Antibody side chains against the UPF0235 protein DRQ04_00630

A glycine in a strand of the UPF0235 protein DRQ04_00630 was the most distinctive residue of this site: lacking a side chain, it left room among its bulkier neighbors. An acidic loop and the C-terminal helix lay nearby. All structures and outcomes here were computed predictions, and none was measured.

The target sequence: MESVIRFRVKPGAGRNRVLGVDELGIVHVEIKEPPQKGKANRELIRFLARLTGIDREKIRIKSGLTSRDKRIAFEGADRETVLSRIIG

The starting antibody Fv: VH: EVQLVQSGAEVKKPGESLKISCKGSGYFFFFLYIGWVRQMPGEGLEWLGIIYYRNSDTKYSPSFQGQVTISVDKSINTAYLHWSSLKASDTAMYFCARGNLYYPGRRGKLTAQQPWGQGTLVTVSS VL: EIQMTQSPSTLSASVGDRVTITCRASQSISNNLAWYQQKPGKAPKLLIYKASNLFSGVPSRFSASGSGTEFTLTISGLQPDDFATYYCQQLYSFPLAFGQGTKVEIK

In silico complex, binder last:
Amino acid sequence: MESVIRFRVKPGAGRNRVLGVDELGIVHVEIKEPPQKGKANRELIRFLARLTGIDREKIRIKSGLTSRDKRIAFEGADRETVLSRIIG
Amino acid sequence: EVQLVQSGAEVKKPGESLKISCKGSGYFFFFLYIGWVRQMPGEGLEWLGIIYYRNSDTKYSPSFQGQVTISVDKSINTAYLHWSSLKASDTAMYFCARGNLYYPGRRGKLTAQQPWGQGTLVTVSS
Amino acid sequence: EIQMTQSPSTLSASVGDRVTITCRASQSISNNLAWYQQKPGKAPKLLIYKASNLFSGVPSRFSASGSGTEFTLTISGLQPDDFATYYCQQLYSFPLAFGQGTKVEIK
Repeated sequence: MESVIRFRVKPGAGRNRVLGVDELGIVHVEIKEPPQKGKANRELIRFLARLTGIDREKIRIKSGLTSRDKRIAFEGADRETVLSRIIG
Repeated sequence: EVQLVQSGAEVKKPGESLKISCKGSGYFFFFLYIGWVRQMPGEGLEWLGIIYYRNSDTKYSPSFQGQVTISVDKSINTAYLHWSSLKASDTAMYFCARGNLYYPGRRGKLTAQQPWGQGTLVTVSS
Repeated sequence: EIQMTQSPSTLSASVGDRVTITCRASQSISNNLAWYQQKPGKAPKLLIYKASNLFSGVPSRFSASGSGTEFTLTISGLQPDDFATYYCQQLYSFPLAFGQGTKVEIK
């Protein structure tokens, strides 16, 4: 089972933090690492793995590798479970 | 998709108690809030209050503080608006609506409300 | 408490007209303002969030602007479906007051 969730990412923010969910259902996050050389993307995956308890290799950016707007897939949990762990 | 389905219309007498419901379908998140809005016949929208889904904390309009109770039953994704003693002036359409919390800094912000329930008409007459 | 004042209270217009509705807050609310459309006997629908952002599925003839204390909703090329009552709501501080509404009627 795979859940896909939309994120808006602010890289280079000095800390990792979930900011909440907007009117469009997009999860807003800050990531401490800068965007260059994939640093923010790697840190984002690490951060989400820590929040959800899902192994890093089971979390994939499906679209938006170079964009602040990302679709991220989570293996092994339904959407409600993943969202409750990220924002709850 | 998330929908809010409200309980049916009510005809009551002054002094009776009433609890109307707003049941959510789909996923409810910890960052949800449910708001209640009154609309008296031929009049505008009046904000009654909200309940935060996560911790059941409530905020009421000063105009309605002590007159109604907002509550939630998380096990069935249902919010309630409850009067212990209805008045004729409570005759109105009542809407529930969902929103989210958003924390761009230390202060939480409430998103605009979508979706809305279909409304519950409450008529209180002797 | 923050008071929200809409103008006009009623507006008569024809299909194709450009109409503008104003909402004023008694103190700054930054961009924490939403616009809703309500038709008789129906629940309100979200049109605009954060003062200027078009909600999903809302026709592009709707637009909005403003920050602080002055906000506008504009309908460019009014359609029959747009005859309704419009409300602003501030989301900055409790109580989350609505404006009194603006009814857009057929001329």

Numbering is sequential along each chain. Binder residues are marked heavy or light, and all others belong to the target.

Initially, heavy CDR-H1 lay against the helix and the strand's Gly20, while CDR-H3 followed the strand into the loop. Light Tyr49 and Phe55 covered the target's Glu23 and Leu24.

In trial 1, heavy Y103G/G105Y had a neutral influence on predicted binding and was not kept. Heavy Tyr103 had shared a backbone hydrogen bond with Leu19, which glycine only grazed, and the new heavy Tyr105 found no lasting partner. A hydrogen bond gained between heavy Tyr102 and His28 may have compensated.

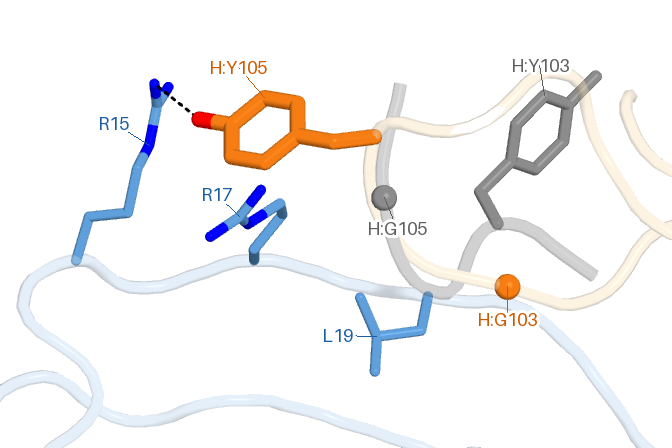
Heavy Y103G/G105Y near Arg15, Arg17 and Leu19, with old side chains gray, new ones orange and target residues blue. The close-ups each come from a single predicted structure, whose polar contacts are dashed; the text goes by what most predictions agree on, which may be fewer bonds.

Bearing heavy F31M/N100I and light Y49L in trial 2, the binder was predicted to bind far less strongly. It could not be placed reliably, leaving only the old contacts to interpret. Heavy Phe31 had covered Gly20 and Ile87, heavy Asn100 had met Val21 and hydrogen-bonded to the Asp22 backbone, and light Tyr49 had covered the loop. Losing two flat rings may have been costly.

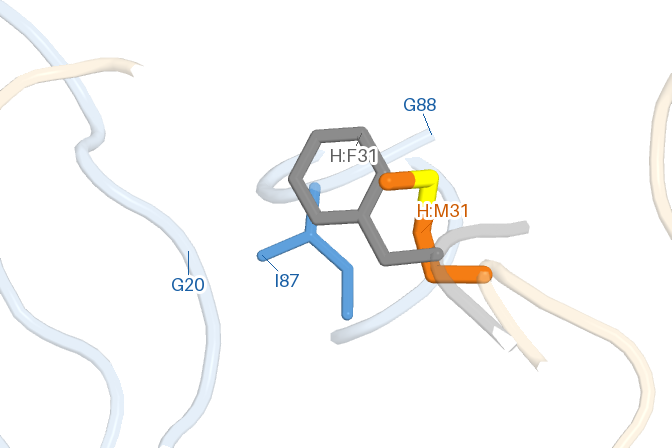
Heavy F31M, overlaid on the earlier pose, near Gly20, Ile87 and Gly88.

With heavy N100I and light S56N in trial 3, computed binding came out weaker than for the best design so far. The pose was uncertain. Light Ser56 had only brushed Leu24, so suspicion fell on the heavy isoleucine, whose branching near the backbone might have fitted poorly beside Val21.

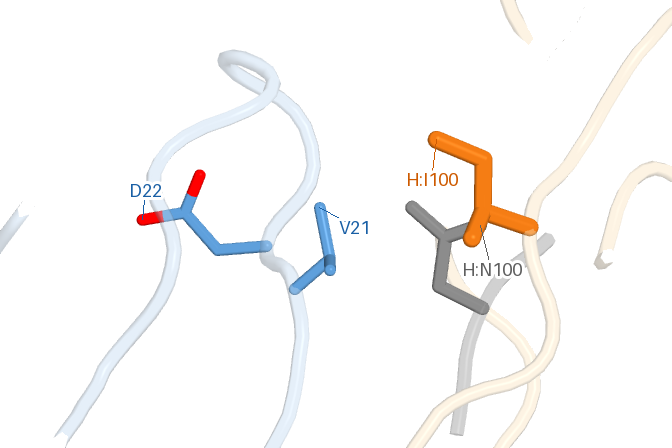
Heavy N100I beside Val21 and Asp22.

In trial 4, heavy F28S/T111I with light Y49F disfavored predicted binding. No dependable pose emerged. Heavy Phe28 had been marginal at Glu80, but heavy Thr111 had rested against Asp22 and Glu23. Both heavy Thr111 and light Tyr49 lost a hydroxyl, which may have mattered beside an acidic loop.

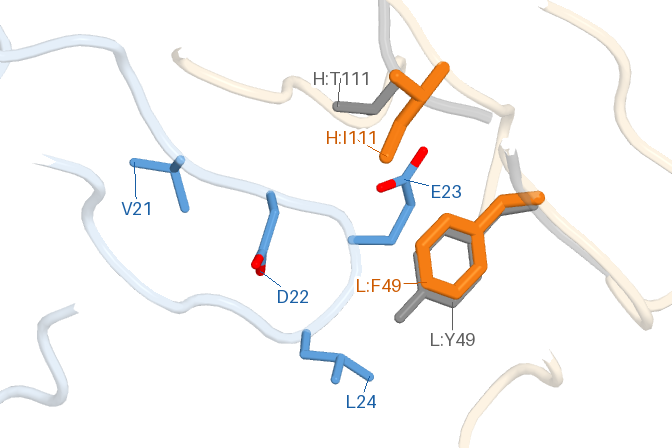
Heavy T111I and light Y49F, overlaid on the earlier pose, near Val21, Asp22, Glu23 and Leu24.

Bearing heavy L101F/T111N in trial 5, the binder was expected to bind less strongly. Its placement was unresolved. Heavy Leu101 had skimmed Gly20 and Val21, where a ring might have crowded it. Asparagine kept heavy position 111 polar, so if that swap was responsible, threonine's shape mattered too.

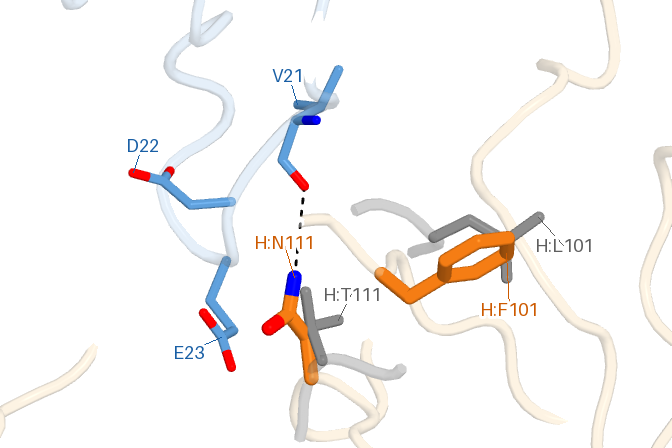
Heavy L101F/T111N near Val21, Asp22 and Glu23.

With heavy F29V/L101G and light Y49N in trial 6, modelled binding came out far weaker. All three side chains shrank, and the pose became unreliable. Heavy Phe29 had lain against Leu83 and Ile87, a hydrophobic patch that valine might not reach, while light Asn49 offered Leu24 little nonpolar surface.

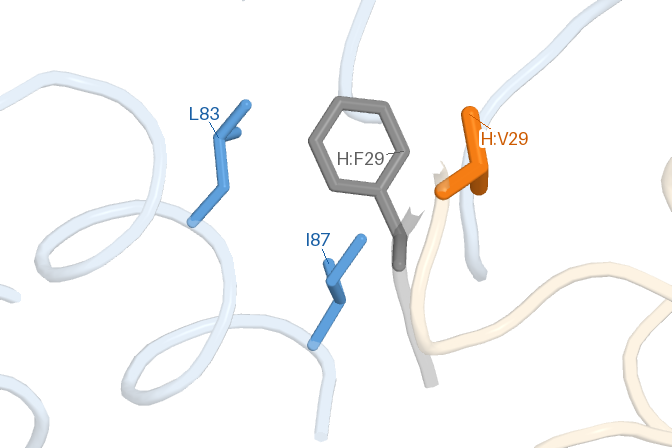
Heavy F29V, overlaid on the earlier pose, beside Leu83 and Ile87.

In trial 7, heavy F30S with light F55I left predicted binding about unchanged, and the starting design remained the best so far. Heavy Ser30 traded ring contact with Gly88 for a hydrogen bond to the Ile87 backbone, and heavy Tyr27 reached Ser84. Light Ile55 lost steady contact with Glu23 and Leu24. The gains and losses may have cancelled.

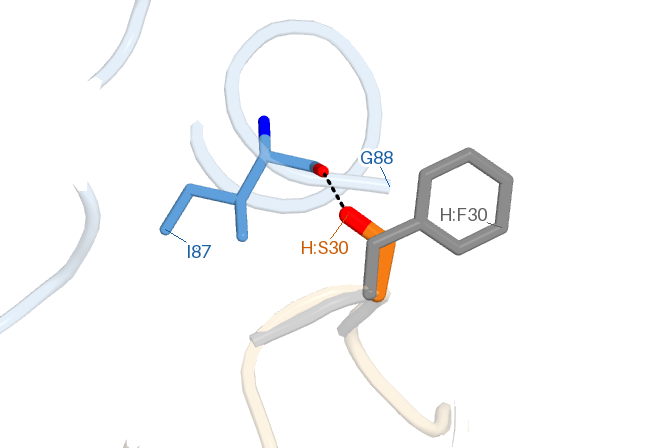
Heavy F30S near Ile87 and Gly88, with the old binder overlaid on the new pose.

Bearing heavy N100F/Y102I in trial 8, the binder was predicted to bind more strongly, and it became the best design so far. Heavy Phe100 kept contact with Val21 but gave up the hydrogen bond to Asp22, which was evidently dispensable here. Heavy Ile102 retained tyrosine's contacts with Gly20 and His28 and added Asp22. Heavy Phe30 also gained a backbone hydrogen bond with Ile87. Better nonpolar coverage of the strand was a plausible cause, although neither swap was tested alone.

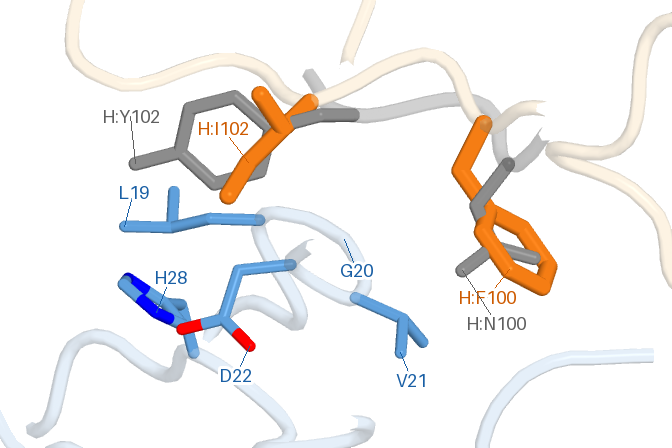
Heavy N100F/Y102I against Leu19, Gly20, Val21, Asp22 and His28.

With heavy G26S/T111D in trial 9, computed binding came out far weaker than for that new design. No trustworthy pose was found. Heavy Gly26 had hardly met Glu80, whereas aspartate at heavy 111 would have put a negative charge beside Asp22 and Glu23. Repulsion probably added to any cost of losing threonine's shape.

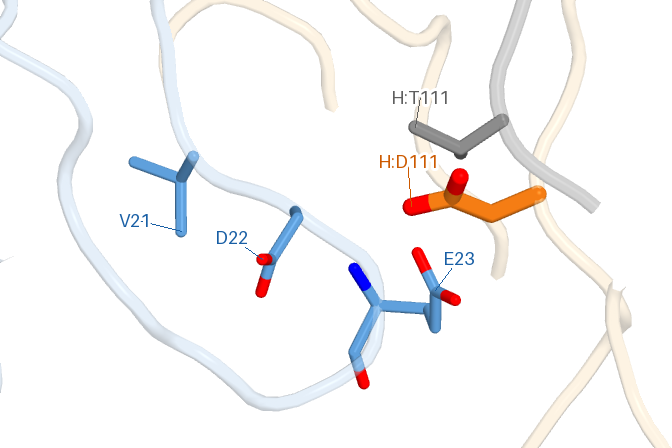
Heavy T111D near Val21, Asp22 and Glu23.

In trial 10, heavy F31L/L101K strongly disfavored predicted binding. The arrangement of the complex was left in doubt. Heavy Phe31 had by then spanned Val18, Leu19, Gly20 and Ile87, and leucine may have been a poor substitute for a ring lying flat over glycine. Heavy Lys101 also brought a charge toward this nonpolar stretch.

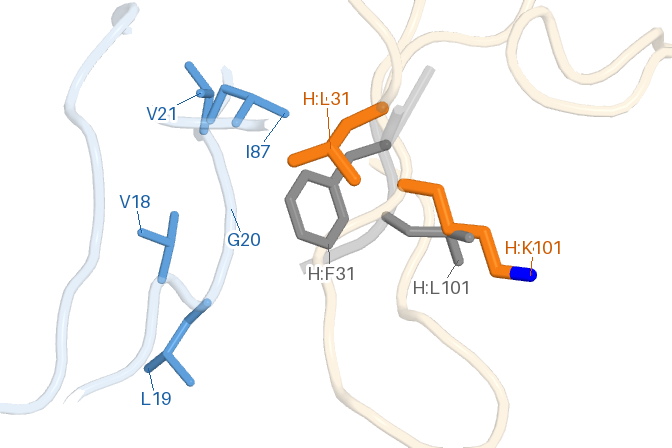
Heavy F31L/L101K near Val18, Leu19, Gly20, Val21 and Ile87.

Bearing heavy Y27H/T111I and light S56N in trial 11, the binder was expected to bind far less strongly. Again it lacked a settled position. Histidine offered less surface where heavy Tyr27 had leaned on Glu80, but the other two swaps had each appeared in earlier setbacks, so the cause stayed open.

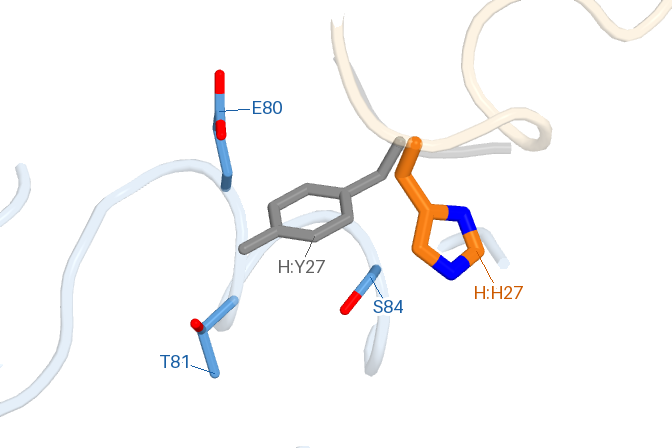
Heavy Y27H, overlaid on the earlier pose, near Glu80, Thr81 and Ser84.

With heavy L101I/I102L/P104D in trial 12, modelled binding came out stronger, and all three swaps were carried forward. Heavy Leu102 added Leu19 to its contacts with Gly20, Asp22 and His28. Heavy Tyr103 also settled against Leu19, although heavy Thr111 lost Asp22. Heavy Ile101 remained peripheral, and heavy Asp104, like the proline before it, had no steady partner. Closer packing around Leu19 may have supplied the gain, but a change in loop shape was also possible.

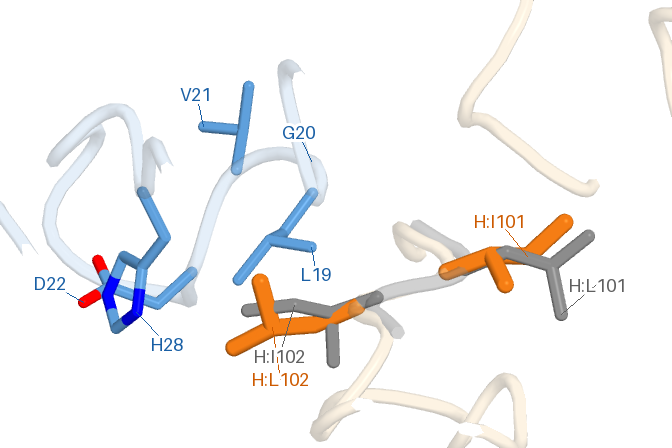
Heavy L101I/I102L beside Leu19, Gly20, Val21, Asp22 and His28.

In trial 13, heavy F30R/R54S favored predicted binding and gave the new best design so far. Heavy Arg30 kept phenylalanine's contact with Gly88 and added a hydrogen bond to the Ile86 backbone. The end of a helix exposes carbonyl oxygens, which suit a long, positively charged donor. Heavy position 54 made no steady contact before or after, so the arginine at heavy 30 was the likelier contributor.

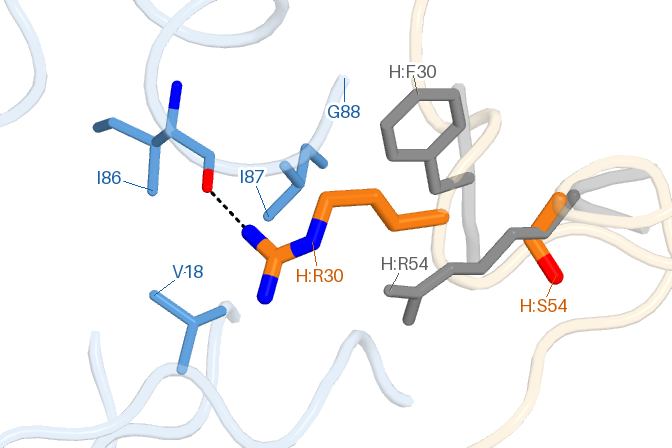
Heavy F30R/R54S, with the target's Val18, Ile86, Ile87 and Gly88.

Bearing heavy I101L/L102F and light Y49I in trial 14, the binder was predicted to bind far less strongly. Its pose could not be established. Heavy 101 merely returned to leucine, but the other swaps replaced heavy Leu102 on the strand and removed the light Tyr49 ring from Glu23 and Leu24. Either could have disturbed the fit.

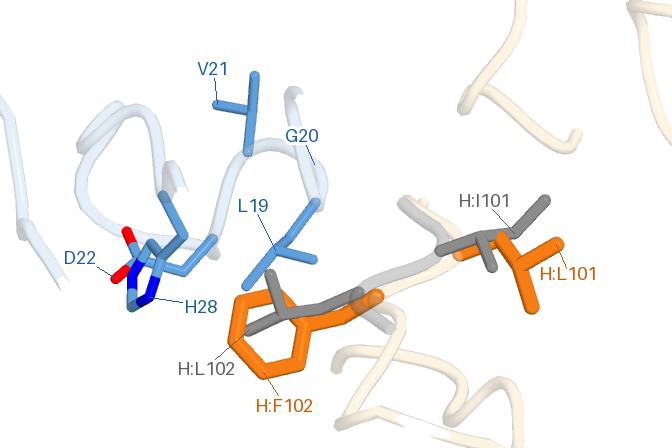
Heavy I101L/L102F near Leu19, Gly20, Val21, Asp22 and His28.

With heavy F31D and light Y49N in trial 15, computed binding came out far weaker. There was no reliable structure to inspect. Small polar groups had replaced two interface rings, and heavy Asp31 would have faced the hydrophobic Val18, Leu19 and Ile87, where burying a charge is expensive.

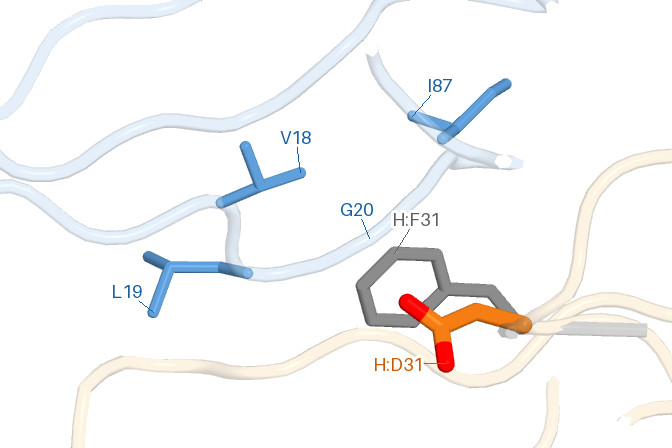
Heavy F31D, overlaid on the earlier pose, near Val18, Leu19, Gly20 and Ile87.

In trial 16, heavy R30Y/L102F strongly disfavored predicted binding. Heavy Tyr30 still touched Gly88 but lost the hydrogen bond to Ile86. Heavy Phe102 kept Leu19 and His28 while losing Gly20 and Asp22, and heavy Tyr103 no longer nestled against Leu19. The rigid ring seemed to follow the strand less closely than leucine, although the starting design had accommodated tyrosine there.

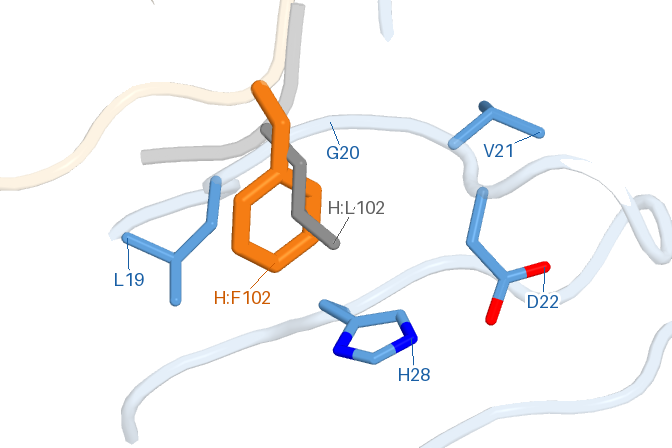
Heavy L102F beside Leu19, Gly20, Val21, Asp22 and His28.

The best design overall came from trial 13 and carried heavy F30R/R54S/N100F/L101I/Y102L/P104D, with the light chain unchanged. It was predicted to bind far better than the start, with a confidently modelled interface.

Its sequence: VH: EVQLVQSGAEVKKPGESLKISCKGSGYFFRFLYIGWVRQMPGEGLEWLGIIYYSNSDTKYSPSFQGQVTISVDKSINTAYLHWSSLKASDTAMYFCARGFILYDGRRGKLTAQQPWGQGTLVTVSS VL: EIQMTQSPSTLSASVGDRVTITCRASQSISNNLAWYQQKPGKAPKLLIYKASNLFSGVPSRFSASGSGTEFTLTISGLQPDDFATYYCQQLYSFPLAFGQGTKVEIK

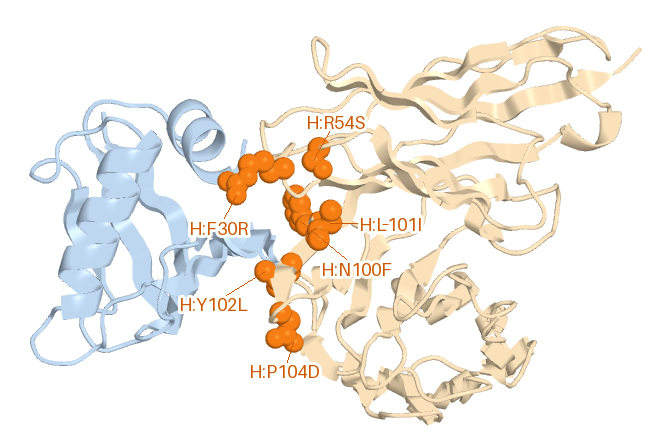
The final complex, with the target pale blue, the binder pale orange and side chains changed from the start as orange spheres.

Taken together, the predictions favored nonpolar coverage of the target's strand: heavy Phe31 over Gly20 and its neighbors, heavy Phe100 against Val21, and heavy Leu102 reaching from Leu19 to His28. Heavy Tyr103 added packing and a backbone hydrogen bond at Leu19. Along the helix they favored aromatic residues, with heavy Tyr27 at Glu80 and Ser84, and heavy Phe28 on Leu83 and Ile87 in the final model, where heavy Phe29 had first been. A donor such as heavy Arg30 suited the helix end.

At the acidic loop, the predictions favored keeping heavy Thr111, the hydrogen bonds from heavy Ala112 and Gln114 to Glu23, and light Tyr49, with light Phe55 beside Leu24. They argued against replacing heavy Phe31, heavy Thr111 or light Tyr49, against phenylalanine at heavy 102 or isoleucine at heavy 100, and against charges facing the hydrophobic patch or acids facing Asp22 and Glu23. Because every trial combined swaps, each preference remained an inference.